Researcher: The target is an RNA-binding protein from Campylobacterota, possibly just one domain of it. The site combines helix, strand and a glycine-containing loop. It has greasy patches, several positive charges, a few acids, and strand backbone that wants hydrogen-bond partners. How does one antibody surface satisfy all of that at once?

Modeller: By matching each patch with its own chemistry, and that is what we can follow change by change. Structures and binding outcomes here are all computed, inferred from how a structure prediction model scores the interface; none is measured.

Researcher: Here are the sequences, numbered straight along each chain, with H: for heavy and L: for light.
Target: MIVEFVENYLSLLIDDKDSYNIELQEISENFSHINIYAKEDCIGLIVGKRGMLKNSLKTVINGCKIKNGKAYKINVIQKD
Starting antibody, our first baseline: VH: DVQLQESGPGLVKPSQSLSLTCTVTGYSSISGIYDNWIRQFPGNELEWMGYIDEDGSTYYNPSLKSRISITRDTSKNQFFLQLNPVTTEDTATYYCARMDHYNDVIKYWGQGTLVTVSA VL: DIKMTQSPSLMSASPGEKVTMTCSASSSIDSIYWYQQKPRSSPKPWIYLVSQRASGVPARFSGSGSGTSYSLTISSMEAEDAATYYCQQSSSEPYTFGAGTKLEIK

Predicted structure:
Amino acid sequence: MIVEFVENYLSLLIDDKDSYNIELQEISENFSHINIYAKEDCIGLIVGKRGMLKNSLKTVINGCKIKNGKAYKINVIQKD
Amino acid sequence: DVQLQESGPGLVKPSQSLSLTCTVTGYSSISGIYDNWIRQFPGNELEWMGYIDEDGSTYYNPSLKSRISITRDTSKNQFFLQLNPVTTEDTATYYCARMDHYNDVIKYWGQGTLVTVSA
Amino acid sequence: DIKMTQSPSLMSASPGEKVTMTCSASSSIDSIYWYQQKPRSSPKPWIYLVSQRASGVPARFSGSGSGTSYSLTISSMEAEDAATYYCQQSSSEPYTFGAGTKLEIK
């Protein structure tokens, strides 16, 4: 389950599970957004320096899913 | 609380240079900041002109590439547009805008400043 | 360049009517962004990431679509919804906007 994978990944970076949440937004049968809502002070941990961590996560996820025709866009959104 | 404000001359003569300043106030902890210039012509058409990314690298609309320069002064929390030379077709309302690149939302817009290019 | 085509360019709706406007892209895009603009004001983010409402946007607004075809829907028109709506893509530079749909109240 892709959401569970992303949750496990973020749990290694962020101790406070209340500071983020993940939404799978289905756009079409073969394309979804993964929306990571995070408190202001956690965004840097999720994206990393110059977004390197976010981009690495995107690469791993799409490498695993491209064979079944499903693709993802990862978005990080400030949670109130 | 991020606010953007454009400043610069409202009247420029053809063949001269247009220079605008965007002053950013307020704090944002959002990483991946891309600062943009966008203009709106008298017929209400919007044109993205270019951005300067968090590393200071620039990307310009090809329609403007030979005429446009975007720069930043991080110590003053300002970024700048230069368009040179201008013609009457460059008459527009110019907006500065800040984009959050991690979701690609152009979230914060200035109020806009009208620039008229006229002899 | 990805051309964004909005339709209709102008429409009117009475209070309570359902309103749908469309935006098509000349090639497939990953997401779409909608802006509301009223006279003498800058564009405001309205719908982002296809279907997410910006802060303060009433629940009667919704967005949908994928690939090259997207829409903005108002489930029940209100007078304050009269404005021009622009779609915009950020999937490929140069970023491009549609020409706008002007929505008027009857």

Researcher: The first trial pairs H:D55->E in CDR-H2 with H:V105->T in CDR-H3. How do you rate the pair for affinity?

Modeller: Positive, most likely, and by a large predicted margin, so it becomes the baseline. H:D55 packs against the target's R50 and forms a salt bridge with it, and H:E55 does both as well. H:105 has no steady target contact before or after. H:N103 gains packing on the target's I77, but the contacts don't really account for so large a gain, nor do they divide it between the two changes.

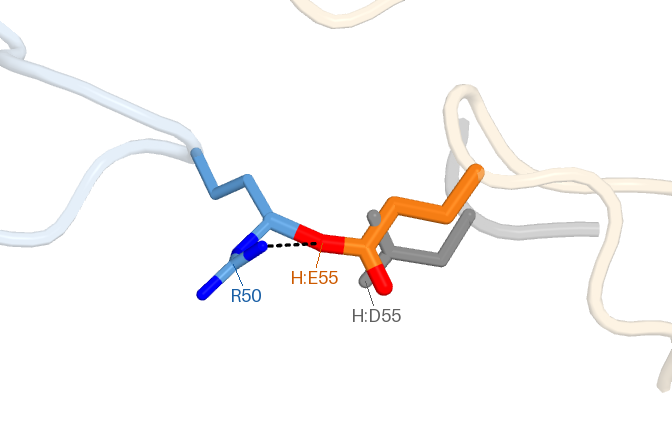
Close-up of H:D55->E, with the old side chain gray, the new one orange and the target's R50 blue. The close-ups each come from a single predicted structure, whose polar contacts are dashed; the discussion ignores those that don't recur across predictions.

Researcher: Next is H:N103->V, in CDR-H3. Is binding tightened or loosened?

Modeller: Loosened, by the look of it, and the predicted loss is large, so the baseline stays. The side chain of H:N103 hydrogen-bonds to the backbone of the target's V76 and packs on I77. For the valine variant the model settles on no reliable pose, so there are no new contacts to read. A likely reason is that valine's side chain cannot hydrogen-bond.

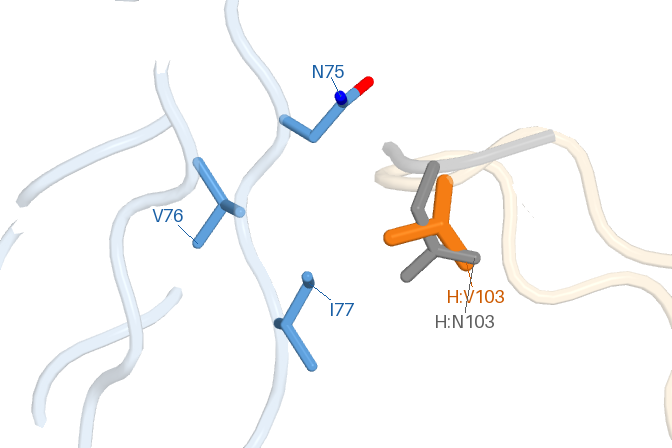
Close-up of H:N103->V with the target's N75, V76 and I77.

Researcher: Its neighbour, then: is H:Y102->I likely to strengthen binding?

Modeller: No, it probably weakens it, again by a lot, and the baseline is unchanged. H:Y102 packs on the target's V47 and G51, its side chain hydrogen-bonds to the backbone of G51, and its own backbone pairs with that of V76. The isoleucine variant has no trustworthy pose. Isoleucine is greasy but has neither an aromatic ring nor a hydroxyl, which may be why it can't stand in.

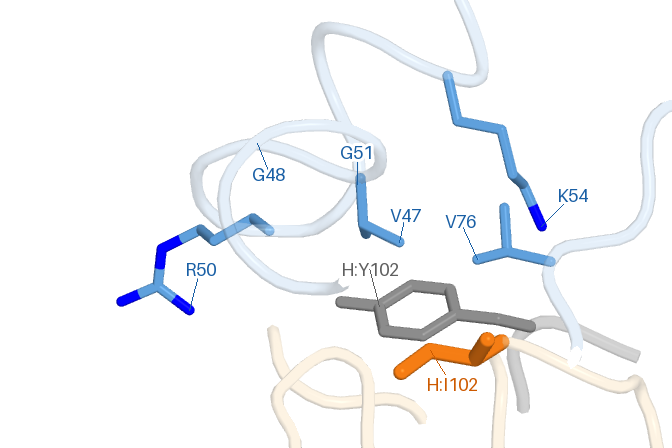
Close-up of H:Y102->I with the target's V47, G48, R50, G51, K54 and V76.

Researcher: Now H:E55->A in CDR-H2 together with L:S51->L in CDR-L2. Is that variant an improvement over the baseline?

Modeller: No, it's a predicted step backward, and it isn't carried forward. H:A55 loses both the packing and the salt bridge with the target's R50. L:S51 gives up its hydrogen bond to Q25, and L:L51 only packs there. Both sites lose polar contacts, which plausibly hurts, but the trial can't say which loss matters more.

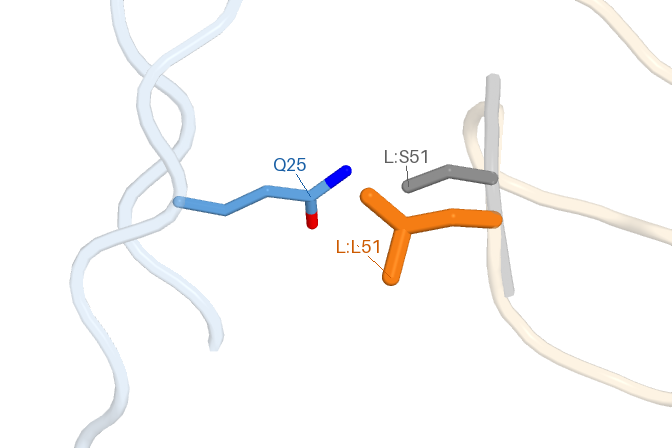
Close-up of L:S51->L with the target's Q25.

Researcher: Would ordering H:S29->Y with H:N103->W give me a better binder than I have now?

Modeller: No, a worse binder is expected, by a wide margin, so the baseline holds. In CDR-H1, H:S29 packs on the target's E40 and hydrogen-bonds to Q78; H:N103 has its bond to the V76 backbone and its packing on I77. The double variant gives no dependable pose. Both new side chains are much bulkier, so crowding is a fair guess, but the two can't be separated.

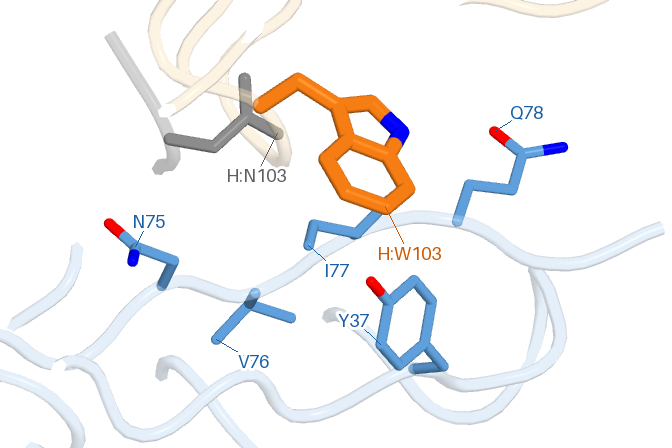
Close-up of H:N103->W, laid onto the earlier design's pose, with the target's Y37, N75, V76, I77 and Q78.

Researcher: Over to CDR-L2. Would L:Q52->K disrupt binding?

Modeller: No, it is predicted to enhance binding, and it joins the baseline. L:Q52 makes only marginal contact with the target's E23, Q25, N35 and Y37. L:K52 forms a salt bridge with E23 and a hydrogen bond to Y37. This is a single change, and a positive charge meeting an acid is the likely reason for the gain.

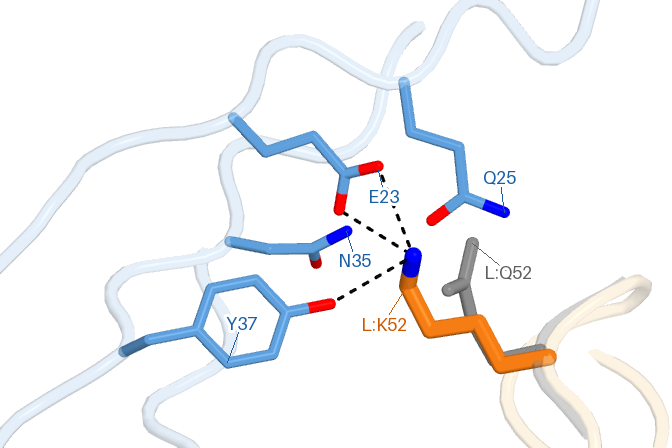
Close-up of L:Q52->K with the target's E23, Q25, N35 and Y37.

Researcher: H:G32 in CDR-H1 touches nothing steadily. How do you rate H:G32->Y with H:H101->T, in CDR-H3?

Modeller: Negative, most likely, and strongly so; the baseline stays. Yet H:Y32 packs on the target's V47, G48, K49 and R50 and hydrogen-bonds to the backbone of the last three. H:T101 only grazes K54. Meanwhile H:Y102 shifts, losing G51 and K54 while gaining I43 and V76, and H:S29 loses its hydrogen bond to E40. The added contacts don't explain the drop, and the two changes remain entangled.

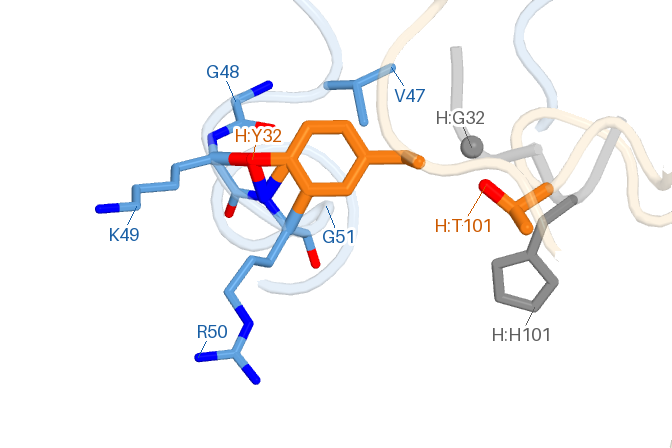
Close-up of H:G32->Y and H:H101->T with the target's V47, G48, K49, R50 and G51.

Researcher: The same H:G32->Y, now with L:E93->L in CDR-L3. Tightened or loosened?

Modeller: Loosened, by the look of it, so this pair is dropped too. Here H:Y32 packs only on the target's R50. Position L:93 has no steady contact either way. H:Y102 loses its packing on G51 and H:S29 its hydrogen bond to E40, which may outweigh what the tyrosine adds.

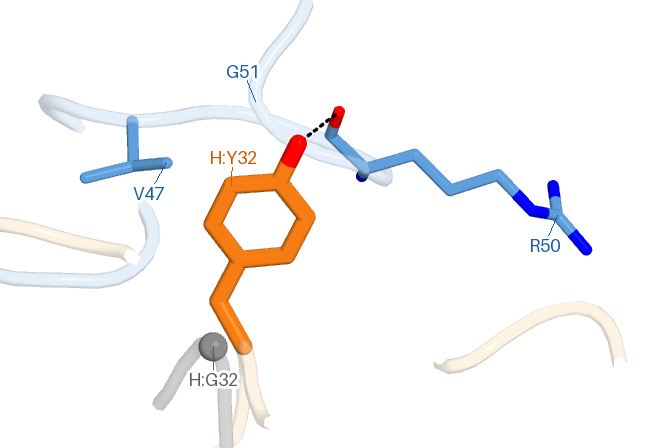
Close-up of H:G32->Y with the target's V47, R50 and G51.

Researcher: And H:G32->Y with H:D100->E, in CDR-H3? Is that likely to strengthen binding?

Modeller: Yes, likely; the prediction is better, and both changes enter the baseline. H:Y32 now packs on the target's V47, R50 and G51 and hydrogen-bonds to N55. H:I30 and H:Y102 both gain packing on I43, and H:Y102 gains V76 too. The price is H:S29's contacts with E40 and H:Y102's packing on G51. H:D100 barely met V76, and H:E100 has no steady contact. The added greasy and polar contacts fit the gain, but H:G32->Y fell short with two other partners, so it can't take sole credit.

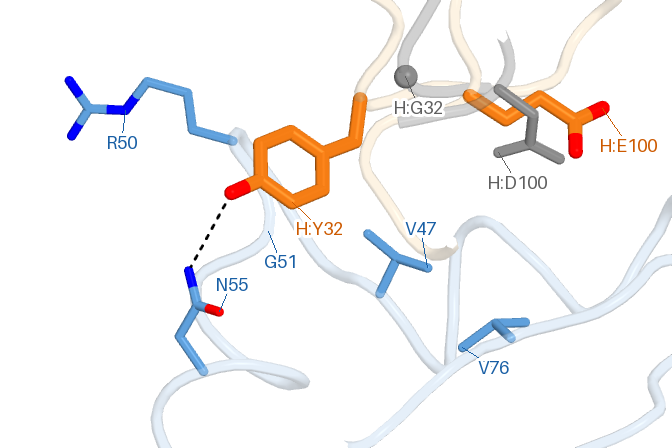
Close-up of H:G32->Y and H:D100->E with the target's V47, R50, G51, N55 and V76.

Researcher: In CDR-L1, is L:Y33->D an improvement over the baseline?

Modeller: No, a step backward is predicted, and the baseline stands. L:Y33 has only a slight contact with the target's K73, and L:D33 has none. The visible losses are on the heavy chain: H:Y32 leaves R50 and G51 for G44, and H:I30 leaves I43. How a light-chain change causes that, the contacts don't show.

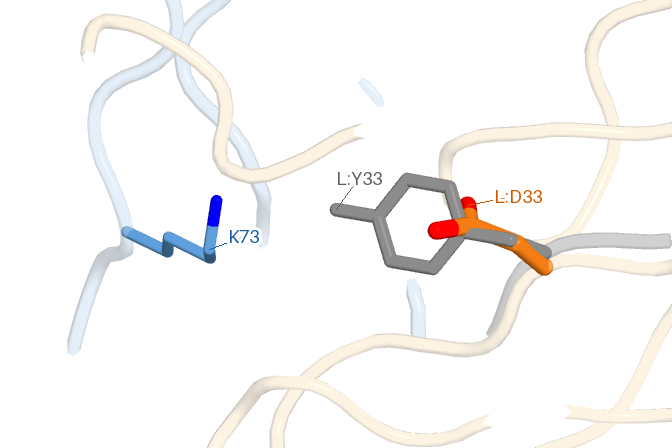
Close-up of L:Y33->D with the target's K73.

Researcher: Would ordering H:Y32->T with L:S31->E, in CDR-L1, give me a better binder?

Modeller: No, a far worse one is expected, so neither change is kept. H:Y32 has its packing on the target's V47, R50 and G51 and its bond to N55, while L:S31 lightly touches H33 and K73. No reliable pose emerges for the pair. Threonine is much smaller and has no ring, so lost packing is a reasonable suspicion, though L:S31->E may share the blame.

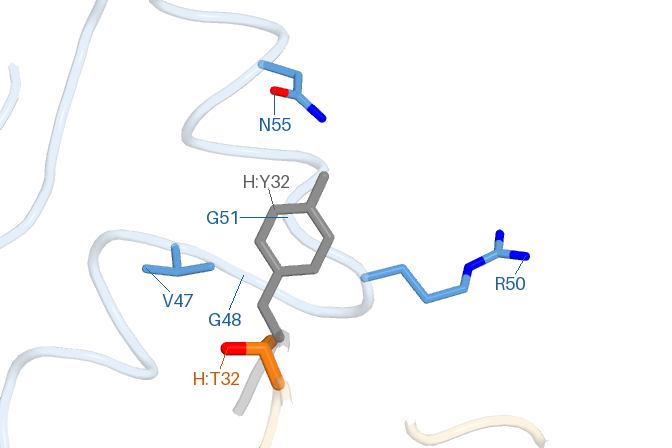
Close-up of H:Y32->T, laid onto the earlier design's pose, with the target's V47, G48, R50, G51 and N55.

Researcher: Then H:Y32->P on its own. Would it disrupt binding?

Modeller: Yes, disruption is predicted, though less severe, and the baseline is kept. H:P32 still packs on the target's V47, R50 and G51, but the hydrogen bond to N55 is gone. Proline's side chain can't make one, which is the likeliest visible reason.

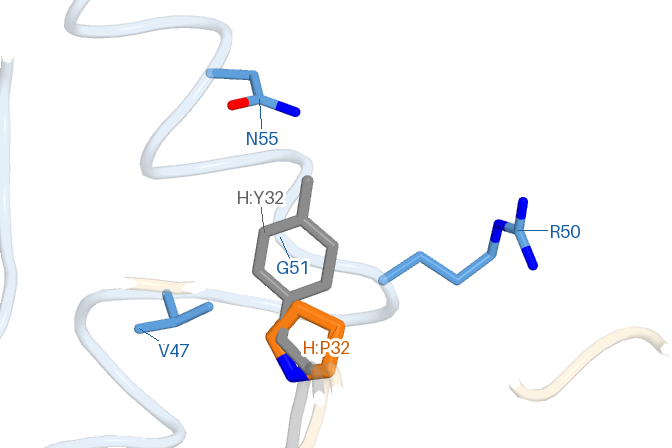
Close-up of H:Y32->P with the target's V47, R50, G51 and N55.

Researcher: How do you rate H:N103->D with L:K52->N?

Modeller: Negative, most likely, by a large margin; the baseline is unchanged. At stake are H:N103's side-chain bond to the V76 backbone and L:K52's salt bridge with the target's E23, hydrogen bond to Y37 and packing on I77. The model finds no confident arrangement for the variant. Asparagine has no charge to offer E23, which probably costs something, but the effect of H:N103->D can't be separated out.

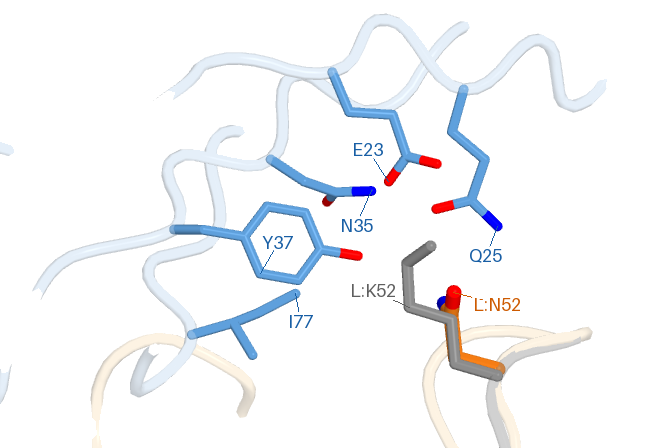
Close-up of L:K52->N, laid onto the earlier design's pose, with the target's E23, Q25, N35, Y37 and I77.

Researcher: H:Y32->F with H:Y102->N: tightened or loosened?

Modeller: Loosened, by the look of it, and heavily, so the baseline remains. H:F32 packs across the target's V47, G48, K49, R50 and G51 but loses the bond to N55. H:N102 keeps the backbone pairing with V76 and adds hydrogen bonds to V76 and K54, yet gives up packing on I43, V47 and K54. Losing that aromatic packing is a plausible cause, with the two changes still confounded.

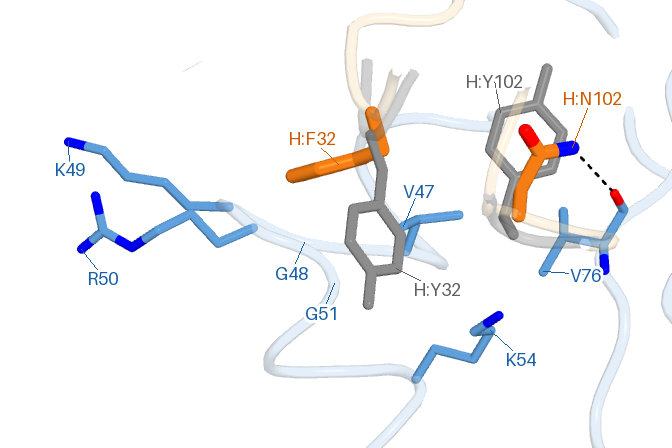
Close-up of H:Y102->N and H:Y32->F with the target's V47, G48, K49, R50, G51, K54 and V76.

Researcher: On the light chain, is L:D30->E with L:L49->I likely to strengthen binding?

Modeller: No, it probably weakens it, so the baseline stays. L:E30 keeps the packing on the target's F31 and K73 and the backbone hydrogen bond to H33. L:I49 keeps its backbone bond to Q25 and its packing on N75 and I77, and adds H33. What disappears is H:Y32's packing on G51 and its bond to N55. The local contacts give no reason for that.

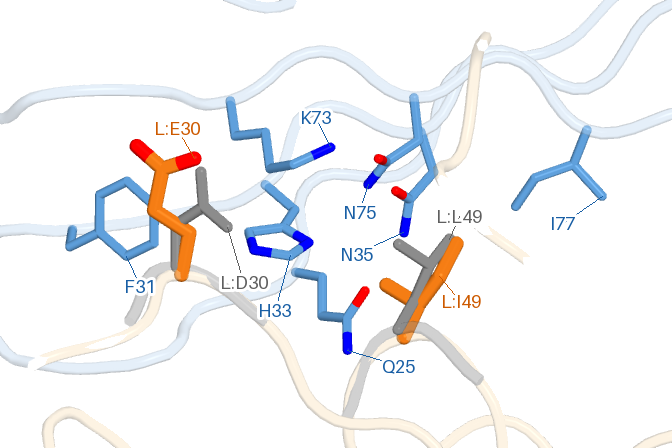
Close-up of L:L49->I and L:D30->E with the target's Q25, F31, H33, N35, K73, N75 and I77.

Researcher: And L:D30->Y alone? Is it an improvement over the baseline?

Modeller: No, it's a predicted step backward, and the baseline is kept. L:Y30 shows the same contacts as L:D30: packing on the target's F31 and K73, and a backbone hydrogen bond to H33. The contacts leave this result unexplained.

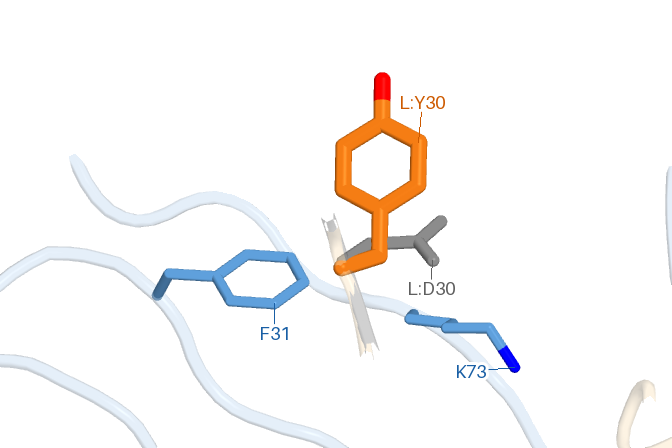
Close-up of L:D30->Y with the target's F31 and K73.

Researcher: So which design stands as the overall best?

Modeller: The one from the trial that paired H:G32->Y with H:D100->E. It also carries H:D55->E, H:V105->T and L:Q52->K, and it is predicted to be far better than the start.
Final antibody: VH: DVQLQESGPGLVKPSQSLSLTCTVTGYSSISYIYDNWIRQFPGNELEWMGYIDEEGSTYYNPSLKSRISITRDTSKNQFFLQLNPVTTEDTATYYCARMEHYNDTIKYWGQGTLVTVSA VL: DIKMTQSPSLMSASPGEKVTMTCSASSSIDSIYWYQQKPRSSPKPWIYLVSKRASGVPARFSGSGSGTSYSLTISSMEAEDAATYYCQQSSSEPYTFGAGTKLEIK

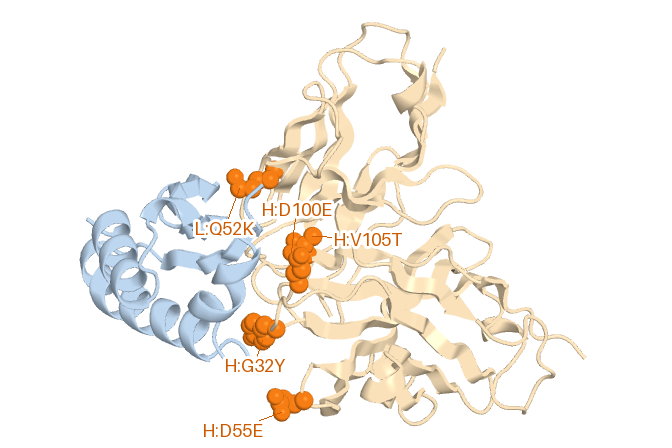
The whole final complex, with the target pale blue, the binder pale orange, and the side chains that differ from the start shown as orange spheres.

Researcher: What does this target want from a binder?

Modeller: The predictions favor a CDR-H3 that is left largely alone. H:102 wants tyrosine, packing on the target's I43, V47, K54 and V76; isoleucine fails there by itself, and asparagine fails in a pair. H:103 wants asparagine, whose side chain reaches the V76 backbone. Valine alone is much worse, and tryptophan and aspartate do badly in pairs.

At H:32, tyrosine suits the V47, R50 and G51 surface and can bond to N55, but its benefit appears only alongside H:D100->E. Proline is worse by itself; threonine and phenylalanine are worse in company.

Charge should be matched. L:52 favors lysine facing E23, the clearest single gain. H:55 favors an acid near R50: glutamate still packs there in the final model, though the salt bridge is no longer listed, and the alanine pair is worse. H:D104 keeps a salt bridge with K73 and was never varied.

On the light chain, keep L:D30, since tyrosine is worse alone and glutamate worse in a pair, and keep L:Y33, despite its faint contact. L:S51 and L:L49 also look best left as they are, though each was changed only in a pair.

What to avoid is swapping a polar side chain that holds a hydrogen bond for a greasy one, or trusting added contacts by themselves: H:Y32 gains many in one losing trial.